Engineer: The target is a polysaccharide deacetylase family protein from Enterobacterales, possibly a single domain of it: MKRIHLSFDDGPHPVNTLQILETLKEYNIKATFFVLGERVKNYGSIVEEIIAEGHRVGNHTYDHKDLTTLSEQEITDEIRTTEKLIAQHAPVDHIIRPPYGSRNTKVNNGACNLNCVSACF

The starting binder is a nanobody: QVQLVESGGGLVQPGGSLRLSCAASGFTGSISFYGWYRQAPGKQRELVARFETSGTTYYADSVKGRFTISGDNAKNTVYLQMNSLKPEDTAVYYCNAGERGSGPGGYYNPYWGQGTQVTVSS

The predicted pose of the binder on its target:
């Protein structure tokens, strides 16, 4: 039996994320939603729905910058600001997906917790 | 079979207090968090307070300083003490719990109570 680990980036979106949640519920599938802090500010109630339906919420930074172009302090600020916003709506799992998949030792030292999300198993 | 049973709702005057309870039973895994959500007629459900079994709590801005969430791990029970109640607190209050799943994704098994009505009116 193959297992699929689904994830969605760049949300929450006021239309698309809700449509995805309906579809996942219909098929009894769980997924991880890597959210942007700037979007959580406007759509926190959707983050609450993600958790209410049993999905996971992960950190996709505040504003989708390439973390490899930032200093360690700027990386920490991107991650922590977003974590604070998520925490208003969901338990914080400390899982992070960097934008563009970009990483290096500096990004890893910034407390990354990777969910490697690809279609397949 | 997992059950969440709420109690403590009712009719109260503005400025009054109520204490909601949610008793959880039938879990086979560990509970990671409890939450209280509320839904007023015509509105979307909103998170009111969350209790993580690590001890961390969170409150919606609209209830900070008035509501307190607490847990009794020995009884698998979570409480919501609601003080200084306002008409805008009128809603059905739902207890929620997230049980840590054993699957490879680390997802939660979400459970919900049936809800208890809180009405704040003179």
């Amino acid at each position: 039996m193959k297992r699929i680990h689904l994830s969605f980036d760049d949300g929450p979106h006021p239309v698309n994320t809700l449509q995805i949640l309906e579809t996942l519920k219909e098929y009894n599938i769980k997924a991880t939603f890597f959210v942007l802090g700037e979007r959580v500010k406007n759509y926190g109630s959707i983050v609450e729905e993600i958790i209410a339906e049993g999905h996971r919420v992960g950190n996709h930074t505040y504003d989708h910058k390439d973390l490899t172009t930032l200093s360690e302090q700027e990386i920490t600020d991107e991650i922590r600001t977003t974590e604070k916003l998520i925490a208003q709506h969901a338990p914080v799992d400390h899982i992070i997906r960097p934008p563009y998949g970009s990483r290096n030792t500096k990004v890893n030292n910034g407390a990354c917790n990777l969910n490697c999300v690809s279609a397949c198993f | 079979q997992v059950q969440l049973v709420e109690s403590g709702g009712g009719l109260v005057q503005p400025g009054g207090s109520l204490r909601l309870s949610c008793a959880a039973s039938g879990f086979t895994g560990s509970i990671s968090f409890y939450g209280w959500y509320r839904q007023a007629p015509g509105k979307q459900r909103e998170l009111v307070a969350r209790f993580e079994t690590s001890g961390t709590t969170y409150y919606a801005d609209s209830v900070k300083g008035r509501f307190t969430i607490s847990g009794d791990n020995a009884k698998n029970t979570v409480y919501l003490q609601m003080n200084s109640l306002k008409p805008e607190d009128t809603a059905v209050y739902y207890c929620n719990a997230g049980e840590r799943g054993s699957g490879p994704g680390g997802y939660y098994n979400p459970y919900w109570g049936q809800g208890t009505q809180v009405t704040v009116s003179s």

Where does it sit?

Analyst: It lies against the target's helical residues E48 to E53 and A87 to Q88, and nearby loops, with CDR3 reaching the strand residue R56. Numbering is sequential along each chain, with no antibody scheme. All structures here are modelled, so every effect on binding is a prediction, not a measurement. Each candidate is built on and compared with the template, the best design so far.

Engineer: The first candidate combines S32D in CDR1 with Y108W in CDR3. What do the old residues touch?

Analyst: S32 has no stable contact. Y108 rests on the target's G54, pairs with it backbone to backbone, and hydrogen-bonds to D93. Computed binding goes up, and both changes enter the template. W108 gives up the D93 bond but keeps G54 and reaches P91, while D32 makes no stable contact. The broader ring may help, though this pair cannot assign credit.

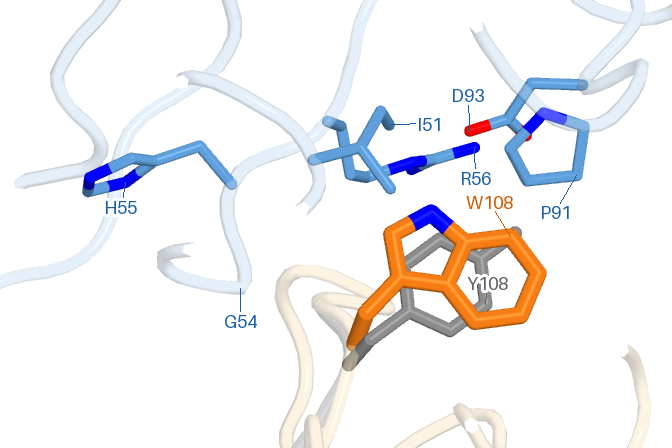
Y108W near the target's G54, P91 and D93, with the old side chain gray, the new one orange and target residues blue. Dashes in these pictures mark polar contacts in a single prediction; the discussion ignores those that don't recur across predictions.

Engineer: What about R100Q, also in CDR3?

Analyst: R100 forms a salt bridge with the target's D93, close to the like-charged R56. With glutamine, computed binding goes down sharply, and no reliable pose emerges. Losing the bridge is the likely cause.

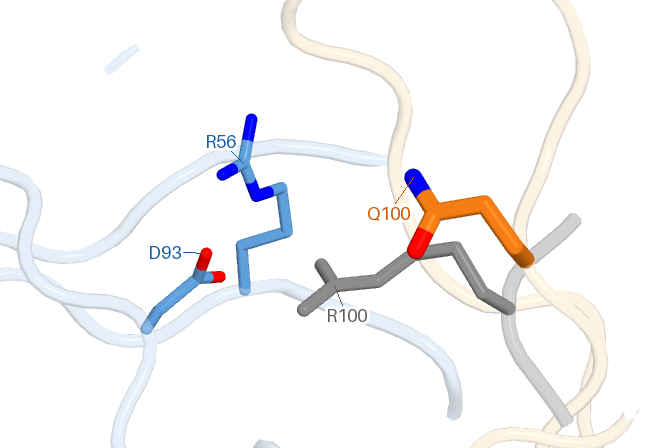
R100Q beside the target's R56 and D93.

Engineer: And G106R, further along that loop?

Analyst: G106 only grazes the target's R56. Computed binding goes up, so R106 is carried forward. It too just brushes R56, and the binder's E52 leaves the target's P91. These contacts don't explain the gain.

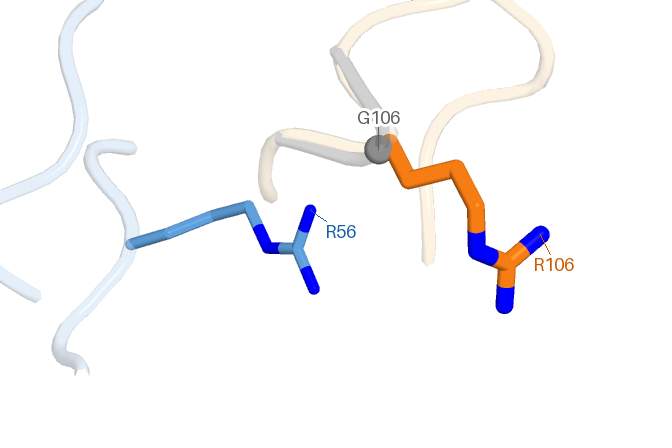
G106R beside the target's R56.

Engineer: How does R100K compare?

Analyst: Lysine keeps the positive charge of the arginine that pairs with the target's D93. Computed binding goes down a long way. K100 holds no lasting contact, which suggests the bridge needs arginine's reach and forked hydrogen-bonding tip.

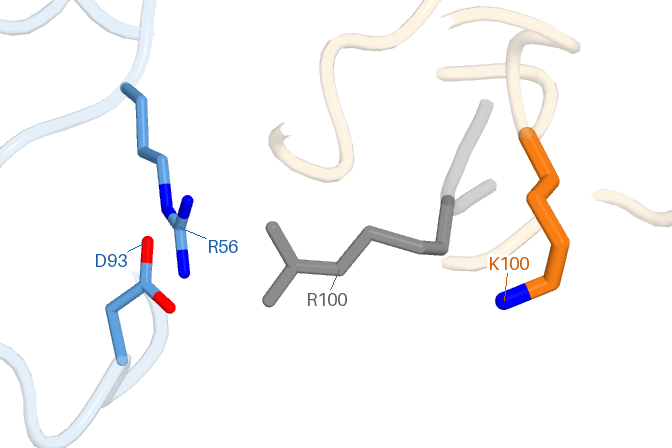
R100K with the target's R56 and D93.

Engineer: And R100L?

Analyst: A hydrophobic side chain replaces the partner of the target's D93. Computed binding goes far down, leaving the placement uncertain. Leucine has no way to pair with a carboxylate.

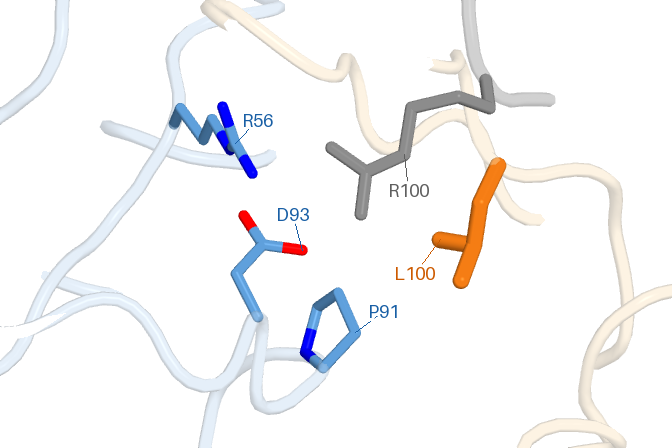
R100L near the target's R56, P91 and D93.

Engineer: What does G105Q do in CDR3?

Analyst: G105 hydrogen-bonds through its backbone to the target's R56. Computed binding holds about level, and the template stays. Q105 keeps that bond and touches the target's H5, while the binder's Y107 bonds to the backbone of K30. There seems to be room for a side chain, but no clear benefit.

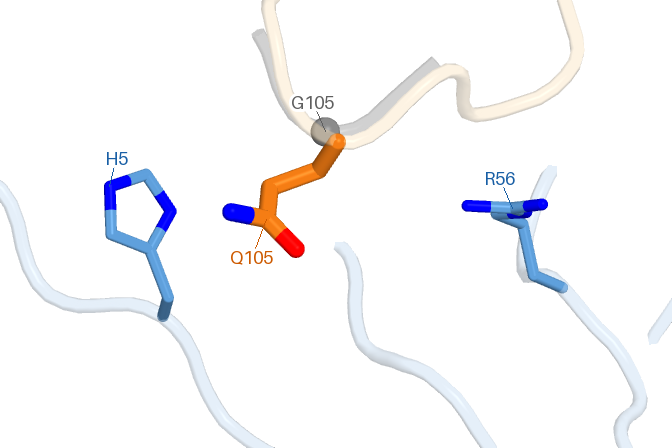
G105Q beside the target's H5 and R56.

Engineer: What happens with Y58Q in CDR2?

Analyst: Y58 lies against the target's A87 and Q88. Computed binding goes down steeply, without a dependable pose. Flexible, polar glutamine probably cannot replace a flat ring on this helix.

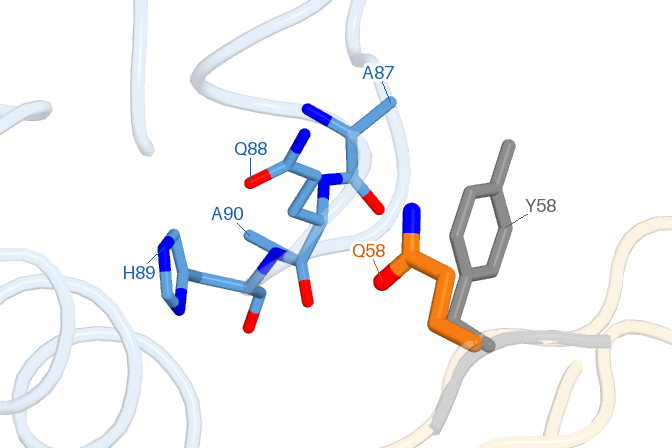
Y58Q laid onto the template's pose, near the target's A87 to A90.

Engineer: How about R50W in CDR2 together with W108Q?

Analyst: R50 hydrogen-bonds to the backbone of the target's A87 and A90 and leans on A90 and P91. W108 covers G54 and P91. The pair sends computed binding far down, with no trustworthy pose. Either loss could be responsible.

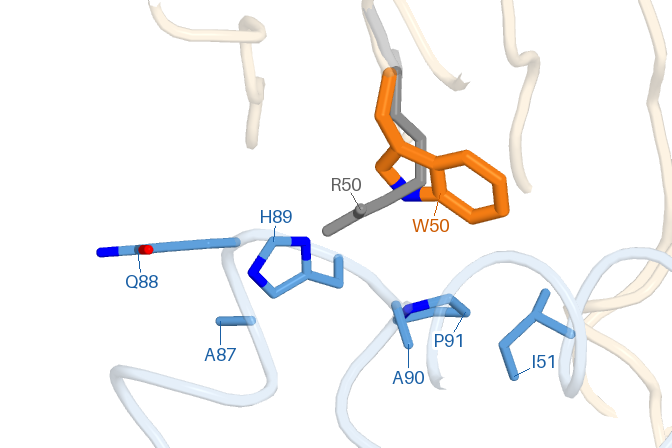
R50W laid onto the template's pose, near the target's I51 and A87 to P91.

Engineer: What about G105E?

Analyst: This alters the glycine whose backbone bonds to the target's R56. Computed binding goes down heavily. The pose shifts, E105 finds no stable partner, and the binder's framework R45 loses a salt bridge with the target's E53. Since similarly sized glutamine is tolerated, the negative charge is the likelier problem.

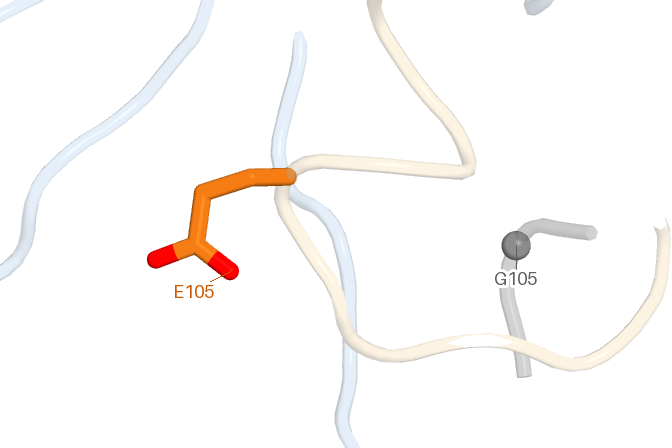
G105E, with the old binder laid onto the new pose and no target residue near enough to draw.

Engineer: And R50Y alone?

Analyst: It replaces the arginine bonded to the target's A87 and A90 backbone. Down goes computed binding, by a wide margin, and the pose is unresolved. Arginine can donate to several carbonyls at once, which an aromatic residue probably cannot reproduce.

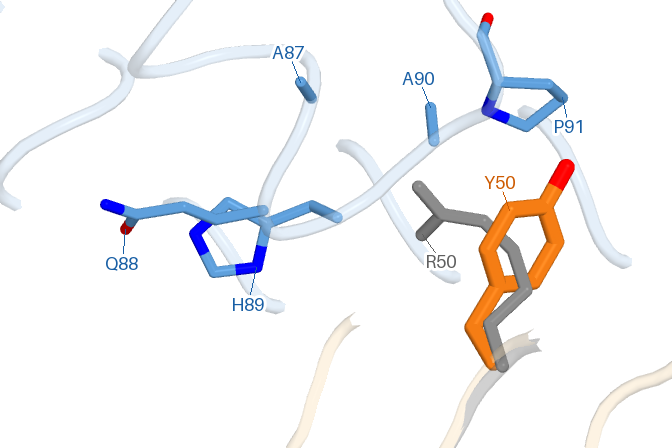
R50Y laid onto the template's pose, near the target's A87 to P91.

Engineer: How does R100Y fare?

Analyst: Tyrosine takes the place of the arginine bridging to the target's D93. Computed binding goes down sharply, and no convincing pose appears. A hydroxyl seems a poor substitute for the charged group.

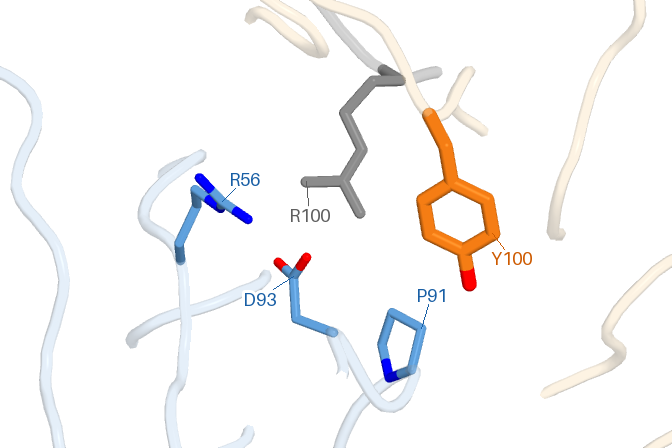
R100Y laid onto the template's pose, near the target's R56, P91 and D93.

Engineer: What if W108Y restores the starting residue?

Analyst: W108 spans the target's G54 and P91. On reversal, computed binding goes down. Y108 keeps the G54 contacts but misses P91. This isolates position 108 and favors tryptophan, probably because its larger ring covers the proline.

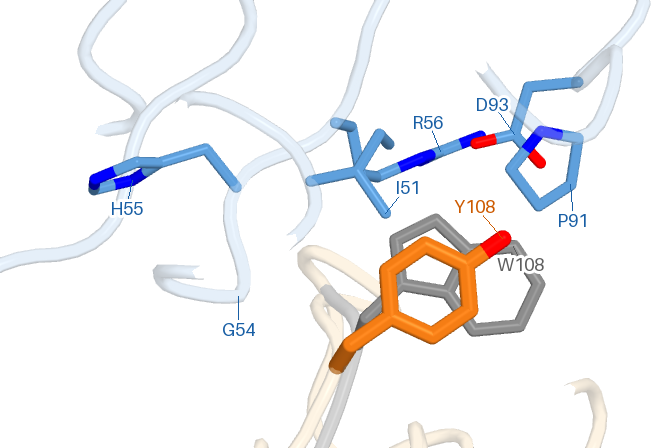
W108Y near the target's G54, P91 and D93.

Engineer: And its neighbor, with Y107T?

Analyst: Y107 lies across the target's K30, A31 and R56. Threonine takes computed binding up and joins the template. T107 touches only K30, but the binder's P104 gains a backbone hydrogen bond to H5. The binder's E52 also regains P91 and bonds to the V92 backbone. Removing the ring may let the loops settle better.

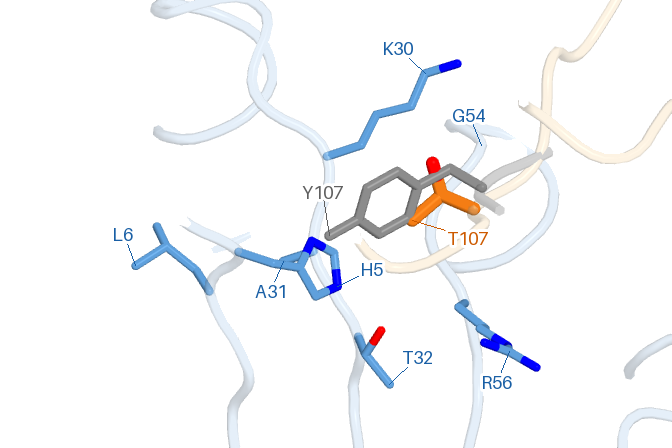
Y107T near the target's H5, K30, A31 and R56.

Engineer: What does R100W give?

Analyst: The largest ring replaces the arginine paired with the target's D93. Computed binding goes a long way down, with no credible pose. Like the other substitutes here, tryptophan apparently cannot make up for the salt bridge.

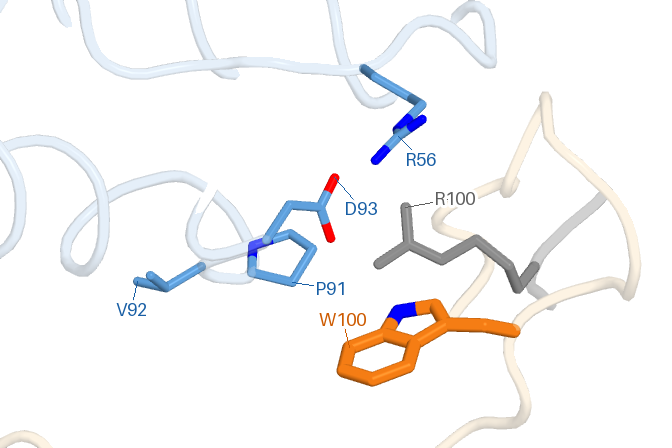
R100W near the target's R56, P91, V92 and D93.

Engineer: What about F33T in CDR1?

Analyst: F33 sits against the target's I51 and P91. The change drives computed binding far down, and the binder's position becomes uncertain. Threonine is probably too small and polar to cover this hydrophobic patch.

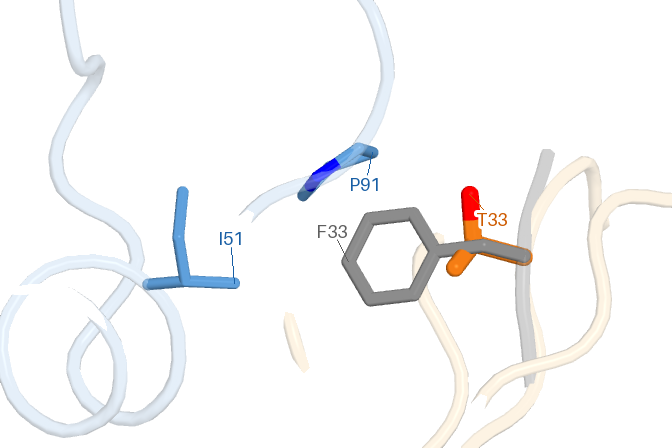
F33T laid onto the template's pose, beside the target's I51 and P91.

Engineer: And T107A?

Analyst: T107 rests on the target's K30. With alanine, computed binding goes down. A107 still touches K30, but the binder's N109 loses its hydrogen bond to that lysine. Threonine's branched side chain may help hold the loop in position.

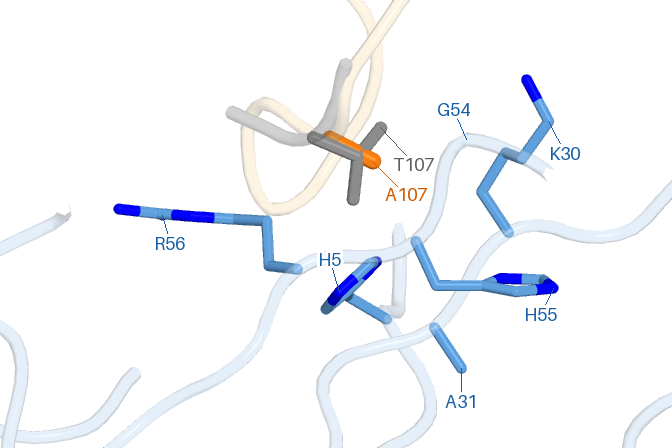
T107A near the target's K30, A31 and R56.

Engineer: How does T107H compare?

Analyst: A ring replaces the threonine against the target's K30. Computed binding goes down a great deal. H107 touches K30, A31 and R56 and bonds to the A31 backbone, yet three hydrogen bonds from binder to target vanish: E52 to V92, P104 to H5 and N109 to K30. Like tyrosine, it seems to gain local contact at its neighbors' expense.

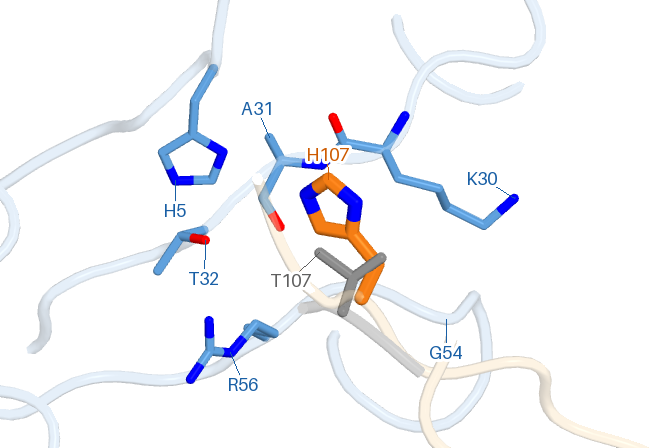
T107H near the target's H5, K30, A31 and R56.

Engineer: What about G98Q in CDR3?

Analyst: G98 has no lasting contact with the target. Computed binding goes up, and the change is kept. Q98 hydrogen-bonds to the backbone of the target's I51. That plausibly outweighs the bonds lost from the binder's Y37 and E52 to the backbone of the target's E48 and V92.

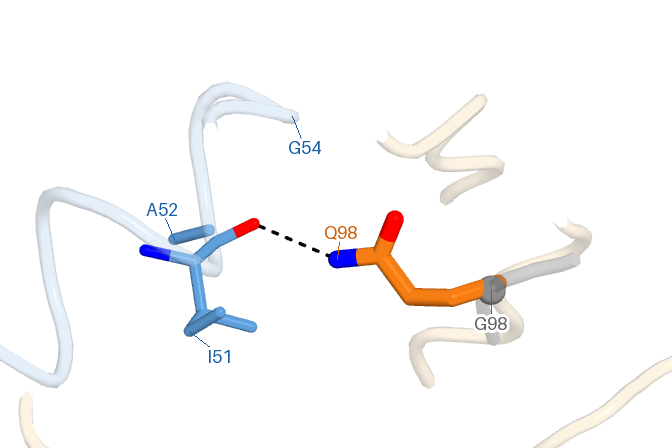
G98Q beside the target's I51, A52 and G54.

Engineer: Which design comes out best overall?

Analyst: The one carrying S32D, G98Q, G106R, Y107T and Y108W. Its computed binding is far above that of the start, and its interface is modelled with confidence. Its sequence is: QVQLVESGGGLVQPGGSLRLSCAASGFTGSIDFYGWYRQAPGKQRELVARFETSGTTYYADSVKGRFTISGDNAKNTVYLQMNSLKPEDTAVYYCNAQERGSGPGRTWNPYWGQGTQVTVSS

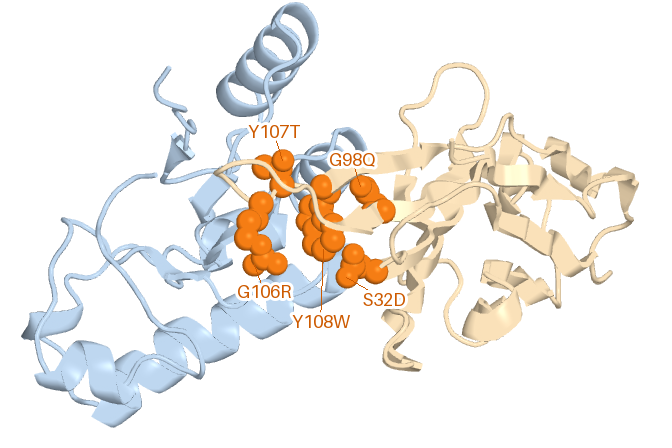
The final complex, with the target pale blue, the binder pale orange and side chains that differ from the start as orange spheres.

Engineer: So what does this target want from a binder?

Analyst: The predictions favor two arginines: R100 for the target's D93, and R50 for the backbone of A87 and A90. They favor aromatic cover, with F33 on the target's I51 and P91, Y58 on A87, and W108 on G54 and P91. Position 107 does best with small, branched threonine, and 98 gains from a glutamine that reaches the I51 backbone. R106 is favored for unclear reasons, and D32 is never tested alone. The binder's framework R45, L47 and W112 also contact the helix around the target's E48 to E53, though none is varied.

The predictions argue against replacing R100, even with lysine, putting tyrosine at 50, or trading the rings at 33 and 58 for smaller polar residues. They also disfavor glutamate at 105, and either a ring or alanine at 107, where touching more of the target can cost hydrogen bonds elsewhere.